Biochemist: How does a nanobody grip a site where greasy side chains and exposed backbone lie among charged residues? The target is a LytTR family DNA-binding domain-containing protein from Weeksellaceae.

The target sequence is MYDDTIKDIIQKLNPEIFFKINRKFIVNKEAVTEIIKHSSQKVEIKLFPEPEVNAEVFISKMQIAECLNWLNK

The starting nanobody is DVQLVESGGGLVNPGGSLRLSCAASGRTFSRRSMGWFRQAPGKEREFVVAISSSGSTKDAVSLEGRFTISRDNAKNTVYLQINSLRPEDTAVYYCASFFHRLDIDGIYILGVDYWGQGTLVTVSS

Predicted complex (target, then binder):
Amino acid sequence: MYDDTIKDIIQKLNPEIFFKINRKFIVNKEAVTEIIKHSSQKVEIKLFPEPEVNAEVFISKMQIAECLNWLNK
Amino acid sequence: DVQLVESGGGLVNPGGSLRLSCAASGRTFSRRSMGWFRQAPGKEREFVVAISSSGSTKDAVSLEGRFTISRDNAKNTVYLQINSLRPEDTAVYYCASFFHRLDIDGIYILGVDYWGQGTLVTVSS
Repeated sequence: MYDDTIKDIIQKLNPEIFFKINRKFIVNKEAVTEIIKHSSQKVEIKLFPEPEVNAEVFISKMQIAECLNWLNK
Repeated sequence: DVQLVESGGGLVNPGGSLRLSCAASGRTFSRRSMGWFRQAPGKEREFVVAISSSGSTKDAVSLEGRFTISRDNAKNTVYLQINSLRPEDTAVYYCASFFHRLDIDGIYILGVDYWGQGTLVTVSS
């Protein structure tokens, strides 16, 4: 395990401007370029710069309501 | 620290065109993805268009391709060409610099870390 875990990185970031949308992505609002609501439990986001992993990015199900509220502030 | 200075805003007629510039200083521009955002009165700042360090672009779909970004790495400058201007395009336009960090656990941290002061574009009605 390296010293810089995701938990350590989150603790150093300003939580008012960064949000962990799922296990793989921590973003500020400006990195979110599009929101696609497939259903109430399946919300996709588009990001810029595009991640090297060319896969669809979803908000974690448990975080959807909080994340959408954060995005609209 | 990076400083971004926008220019080229002003008053234009509907249907017209305008070219905005964003001069970057203080660090290596060529490794950065850059973008343009705008904020209309009473609205949140919204994404317009962005360009990666390699030249790939992404635009907001709702803007129907009327906004074109380009970059000149030799001049540390990003441009925004706005065509077929409409009154709803009236806003303060901001240049932005993106950061991207992939940590050793494969976790992406993405965001905008530097903003310009903005340049006002007014489309007469």

Structural biologist: Every structure and binding outcome here is predicted, not measured. Numbering is sequential along each chain, not an antibody scheme. The nanobody's CDR3 loop pairs its backbone with target Lys24, Ile26 and Asn28, while CDR1 and CDR2 meet target Phe48.

Biochemist: Tell me whether Ile109Val affects binding.

Structural biologist: It doesn't appear to in the prediction, so we keep the starting design. This CDR3 residue still meets target Ile26 and trades Ile9 for Ile10. A slightly smaller hydrocarbon seems to serve equally well.

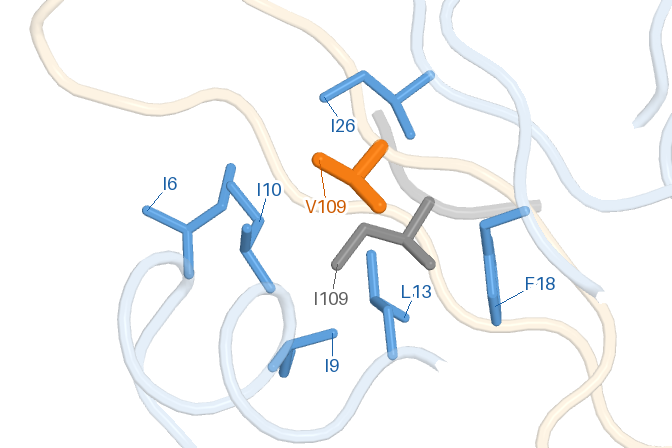
Ile109Val near target Ile9, Ile10 and Ile26, with the old side chain gray, the new one orange and target residues blue. Here and below, any dashes link polar atoms that lie close in one sampled model; the description keeps to bonds found in a majority of the models.

Biochemist: How would you categorise Ser52Phe + Val112Thr?

Structural biologist: As affinity-reducing, by prediction. Ser52 in CDR2 grazes target Phe48, while Val112 in CDR3 touches target Glu30 and hydrogen-bonds through its backbone to Asn28. The mutant has no reliable placement, and I can't separate the changes.

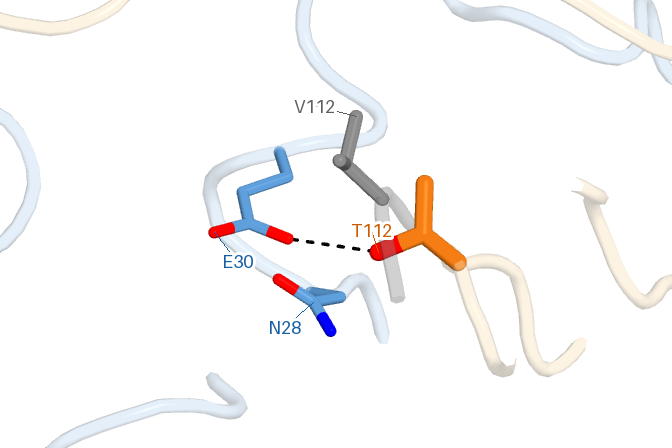
Val112Thr with target Asn28 and Glu30.

Biochemist: Does Ser33Phe + Ser52Ala give better affinity than the current lead?

Structural biologist: No, poorer predicted affinity. Both serines border target Phe48, Ser33 from CDR1. A ring at 33 might crowd it, but the mutant's pose is uncertain and either change could be responsible.

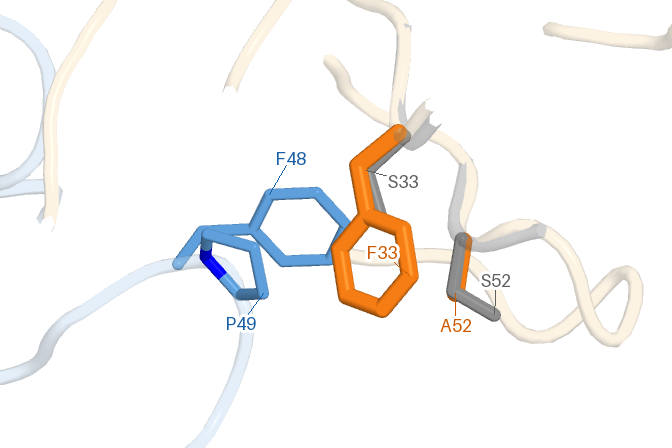
Ser33Phe + Ser52Ala overlaid on the earlier pose, by target Phe48 and Pro49.

Biochemist: Does Phe98Arg + Ile107Tyr affect binding?

Structural biologist: It seems to: predicted binding weakens. In CDR3, Phe98 lies against target Phe48 and Pro49, and Ile107 against Ile26. Added charge or bulk could disturb these nonpolar contacts, though no dependable pose emerges to show it.

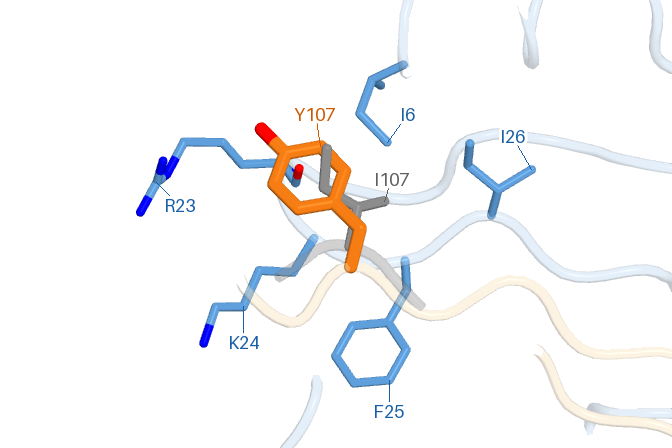
Ile107Tyr near target Arg23, Lys24 and Ile26.

Biochemist: Which category is Ser33Arg in?

Structural biologist: Strongly affinity-reducing in the model, with no convincing complex. The small serine fits against target Phe48, so I infer that a long, charged side chain has too little room.

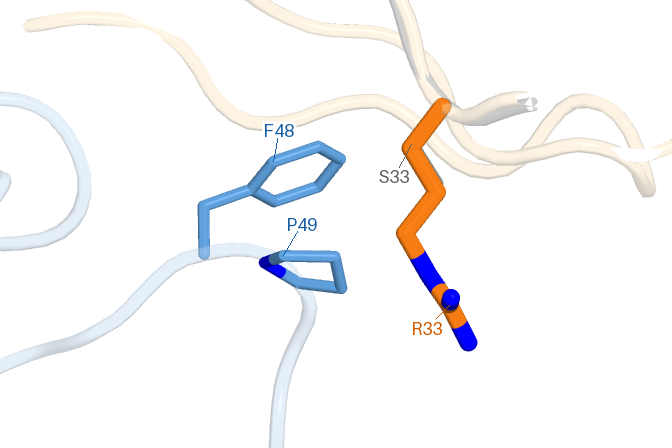
Ser33Arg overlaid on the earlier pose, by target Phe48 and Pro49.

Biochemist: Does Ser52Ile + Ile109Phe bind better than the current lead?

Structural biologist: No, it is predicted to bind far more weakly, and its position is unresolved. Both changes add bulk, one beside target Phe48 and the other at Ile9 and Ile26. Crowding is plausible at either site.

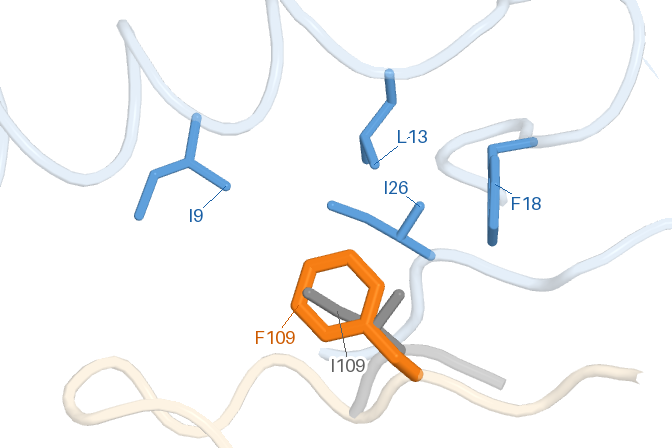
Ile109Phe near target Ile9, Phe18 and Ile26.

Biochemist: Tell me whether Phe99Tyr + Ile104Lys + Val112Thr makes a difference.

Structural biologist: Little is predicted, so the current lead stays. In CDR3, Tyr99 loses phenylalanine's contact with target Phe18, while Lys104 brushes Thr5 where isoleucine had no steady partner. Thr112, shaped like valine, still engages target Asn28 and Glu30. Gains and losses may cancel.

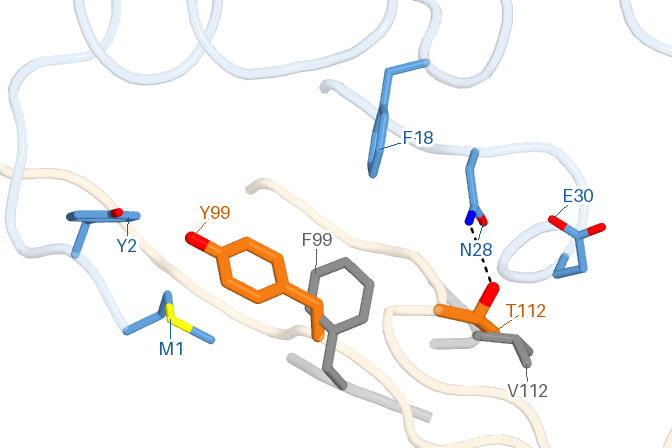
Val112Thr and Phe99Tyr with target Phe18, Asn28 and Glu30.

Biochemist: How do you classify Ala50Asp?

Structural biologist: As sharply affinity-reducing, by computation, and without a trustworthy pose. Ala50 in CDR2 sets its methyl against target Phe48. A carboxylate there would probably shed water without gaining a partner.

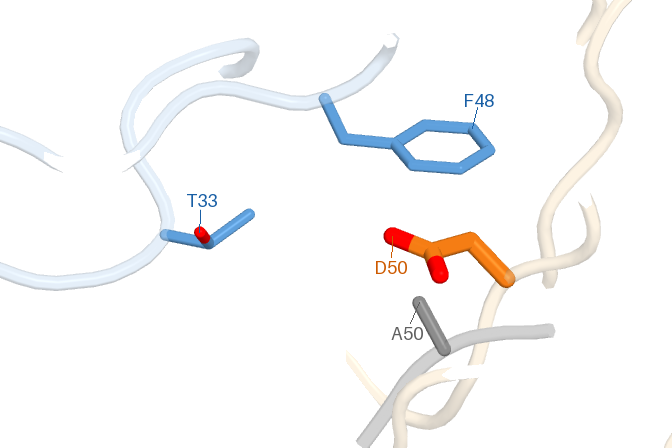
Ala50Asp with target Thr33 and Phe48.

Biochemist: Does His100Leu improve on the current lead's affinity?

Structural biologist: Yes, predicted affinity is better, and this becomes the current lead. Histidine in CDR3 only skims target Pro49, whereas leucine rests against it, plausibly a better match for that nonpolar ring. Binder Leu110 also gains target Ala31 and Pro49, though binder Lys58 leaves Thr33.

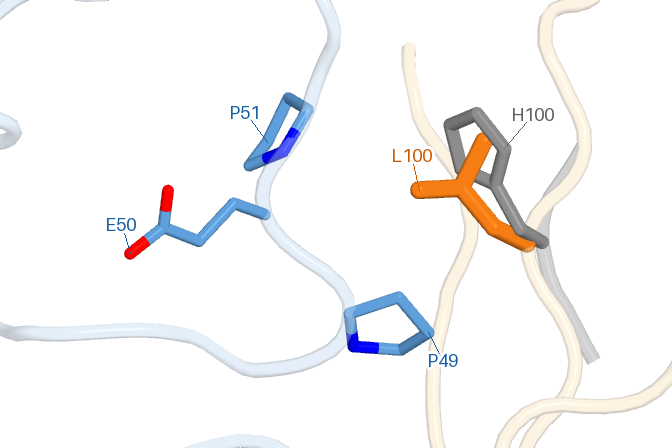
His100Leu with target Pro49, Glu50 and Pro51.

Biochemist: Does Lys58Leu alter binding?

Structural biologist: It seems to: modelled binding weakens greatly, with no settled pose. Lys58 in CDR2 lies along target Phe48 and forms a salt bridge with Glu34. Leucine offers neither the reach nor the charge, and either could matter.

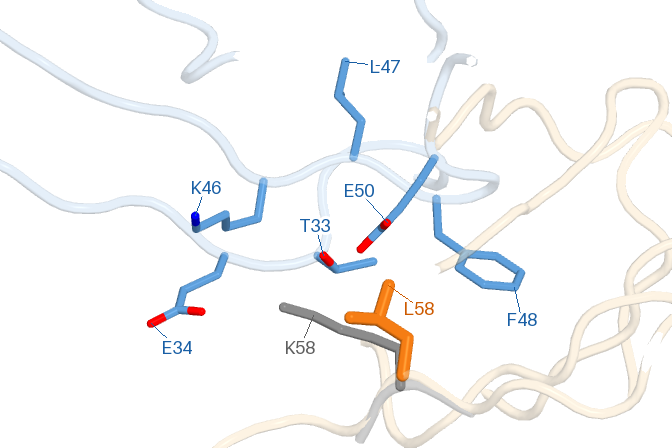
Lys58Leu overlaid on the earlier pose, near target Glu34 and Phe48.

Biochemist: Categorise Ser52Lys + Ile107Val for me.

Structural biologist: Affinity-enhancing, by prediction, and both changes carry forward. Unlike serine, Lys52 lies against target Phe48 and reaches Glu50, making a salt bridge and a hydrogen bond to its backbone. Val107 keeps isoleucine's contacts with target Ile6 and Ile26. The lysine looks influential, but isn't tested alone. Binder Lys58 loses its salt bridge, so that bond appears dispensable here.

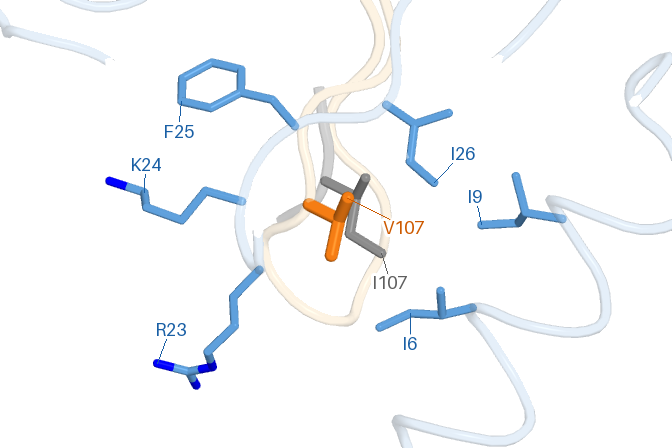
Ile107Val near target Ile6 and Ile26.

Biochemist: Does Val107Tyr give better affinity than the current lead?

Structural biologist: No, poorer computed affinity. Valine meets target Ile6 and Ile26, but tyrosine lies against Lys20, Arg23 and Lys24 instead, suggesting that the ring doesn't fit the aliphatic patch. Binder Lys52 also loses its hydrogen bond to the Glu50 backbone.

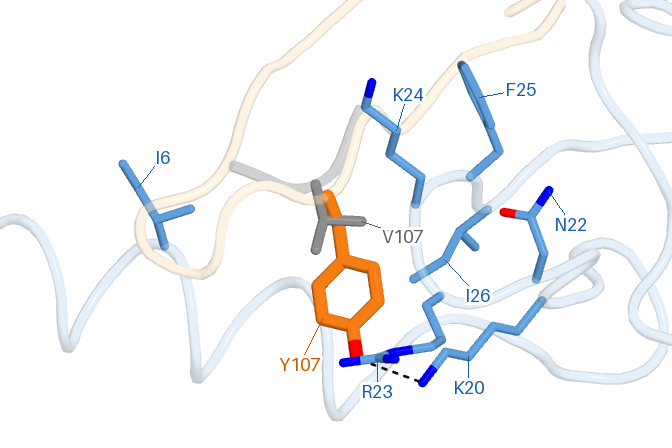
Val107Tyr among target Ile6, Lys20, Arg23, Lys24 and Ile26.

Biochemist: Tell me whether Phe98Val affects binding.

Structural biologist: It seems to: predicted binding falls steeply, and the complex becomes uncertain. Phenylalanine spans target Phe48 and Pro49. Valine is hydrophobic too, but presumably too short to replace that broad face.

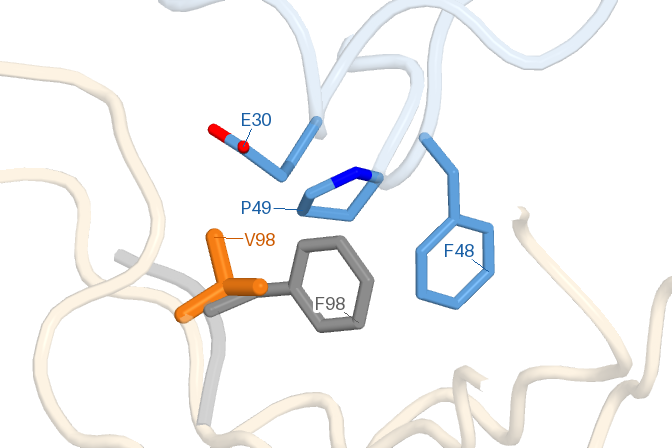
Phe98Val overlaid on the earlier pose, by target Phe48 and Pro49.

Biochemist: Where would you class Ser33Ala + Lys52Thr + Leu100Asp?

Structural biologist: As affinity-reducing in the model. Ala33 keeps target Phe48 but loses Pro49. Thr52 also keeps Phe48 but gives up the bonds to Glu50, and Asp100 abandons leucine's contacts with Pro49 and Pro51. Each loosens the hold on this target loop, so the blame can't be divided.

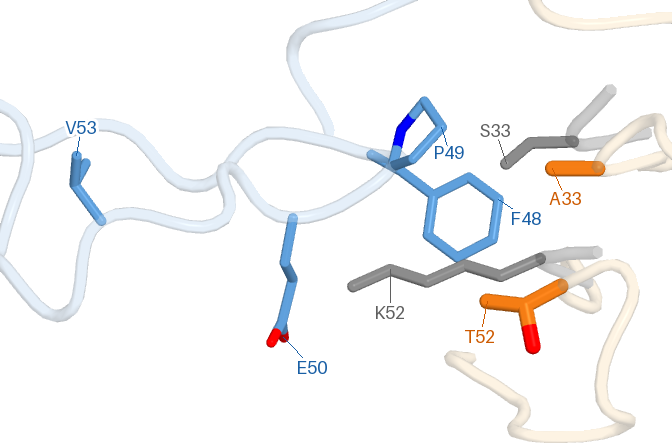
Lys52Thr and Ser33Ala with target Phe48, Pro49 and Glu50.

Biochemist: Is affinity better with Val112His than in the current lead?

Structural biologist: No, it is expected to be much poorer, with no credible placement. Valine sits against target Glu30 with its backbone bonded to Asn28. Since threonine can keep similar contacts, I suspect histidine's size or shape.

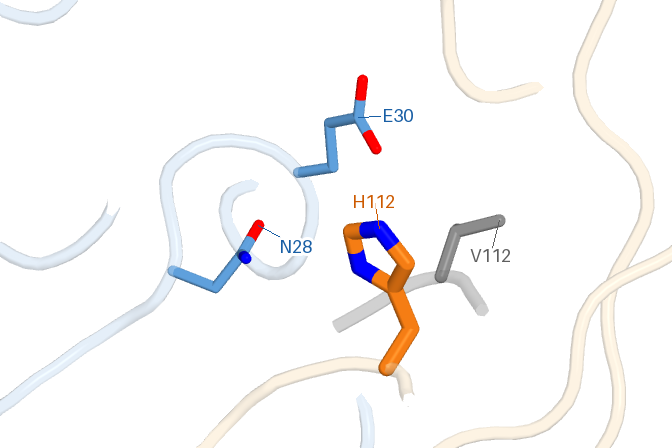
Val112His with target Asn28 and Glu30.

Biochemist: Does Ile51Val + Phe98Tyr + Ile104Ser have any effect on binding?

Structural biologist: It seems to: predicted binding improves, making this the current lead. Val51 in CDR2 still grazes target Phe48, Tyr98 keeps an aromatic ring against Phe48 and Pro49, and Ser104 drops isoleucine's contact with Thr5. Binder Asp103 and Ile109 gain target Ile10, while contacts with Ile6 and Ile9 go. The contacts don't clearly explain the gain or credit any single change.

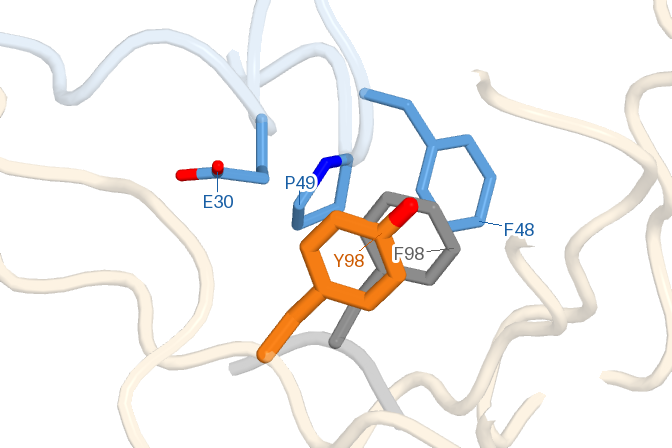
Phe98Tyr with target Glu30, Phe48 and Pro49.

Biochemist: How would you categorise Ile109Asn + Val112Leu?

Structural biologist: As strongly affinity-reducing, by prediction. Asn109 keeps target Ile26 but loses Ile10, putting a polar amide on a greasy patch. Leu112 still touches target Glu30 but loses the backbone hydrogen bond to Asn28. Either could account for the drop.

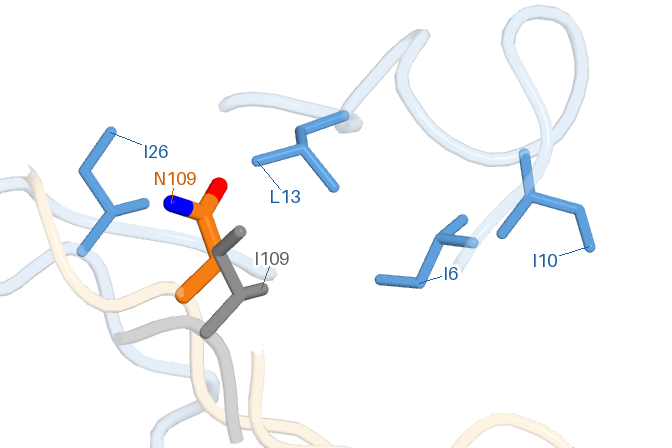
Ile109Asn near target Ile10 and Ile26.

Biochemist: Which design is best overall?

Structural biologist: The one carrying Ile51Val + Ser52Lys + Phe98Tyr + His100Leu + Ile104Ser + Ile107Val. It is predicted to bind far better than the start, with a confidently modelled interface.

Its sequence is DVQLVESGGGLVNPGGSLRLSCAASGRTFSRRSMGWFRQAPGKEREFVVAVKSSGSTKDAVSLEGRFTISRDNAKNTVYLQINSLRPEDTAVYYCASYFLRLDSDGVYILGVDYWGQGTLVTVSS

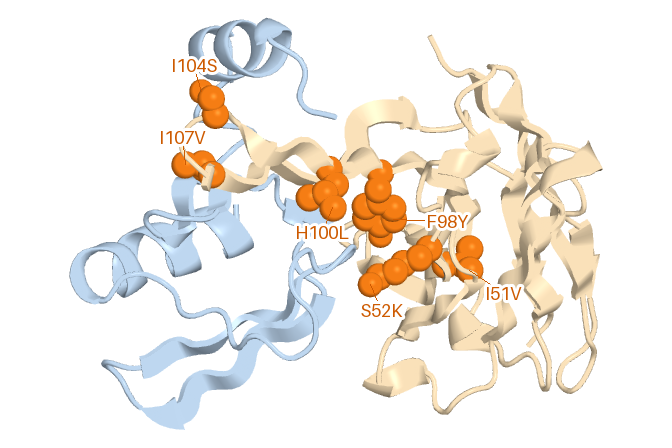
The whole final complex, with the target pale blue, the binder pale orange and side chains that differ from the start as orange spheres.

Biochemist: So what does this target want from a binder?

Structural biologist: The predictions favor close cover of the target loop from Phe48 to Pro51. On the binder, that means small residues at 33 and 50, an aromatic ring at 98 and leucine at 100. They also favor lysines at 52 and 58, which in the final model lie along target Phe48 and pair with Glu50 and Glu34, respectively.

Alongside that, binder Tyr108, Leu110 and Val112 hydrogen-bond through their backbone to the target stretch from Lys24 to Asn28. The models prefer modest aliphatic side chains at 107 and 109, against target Ile26, and a compact, beta-branched one at 112. Framework Phe37, Arg45 and Trp115 surround target Glu30, though no mutant tests them.

The predictions argue against arginine at 33, aspartate at 50, leucine at 58, valine at 98, tyrosine at 107 and histidine at 112. Less certainly, because they come with other changes, they also disfavor aspartate at 100 and a bulky or polar residue at 109.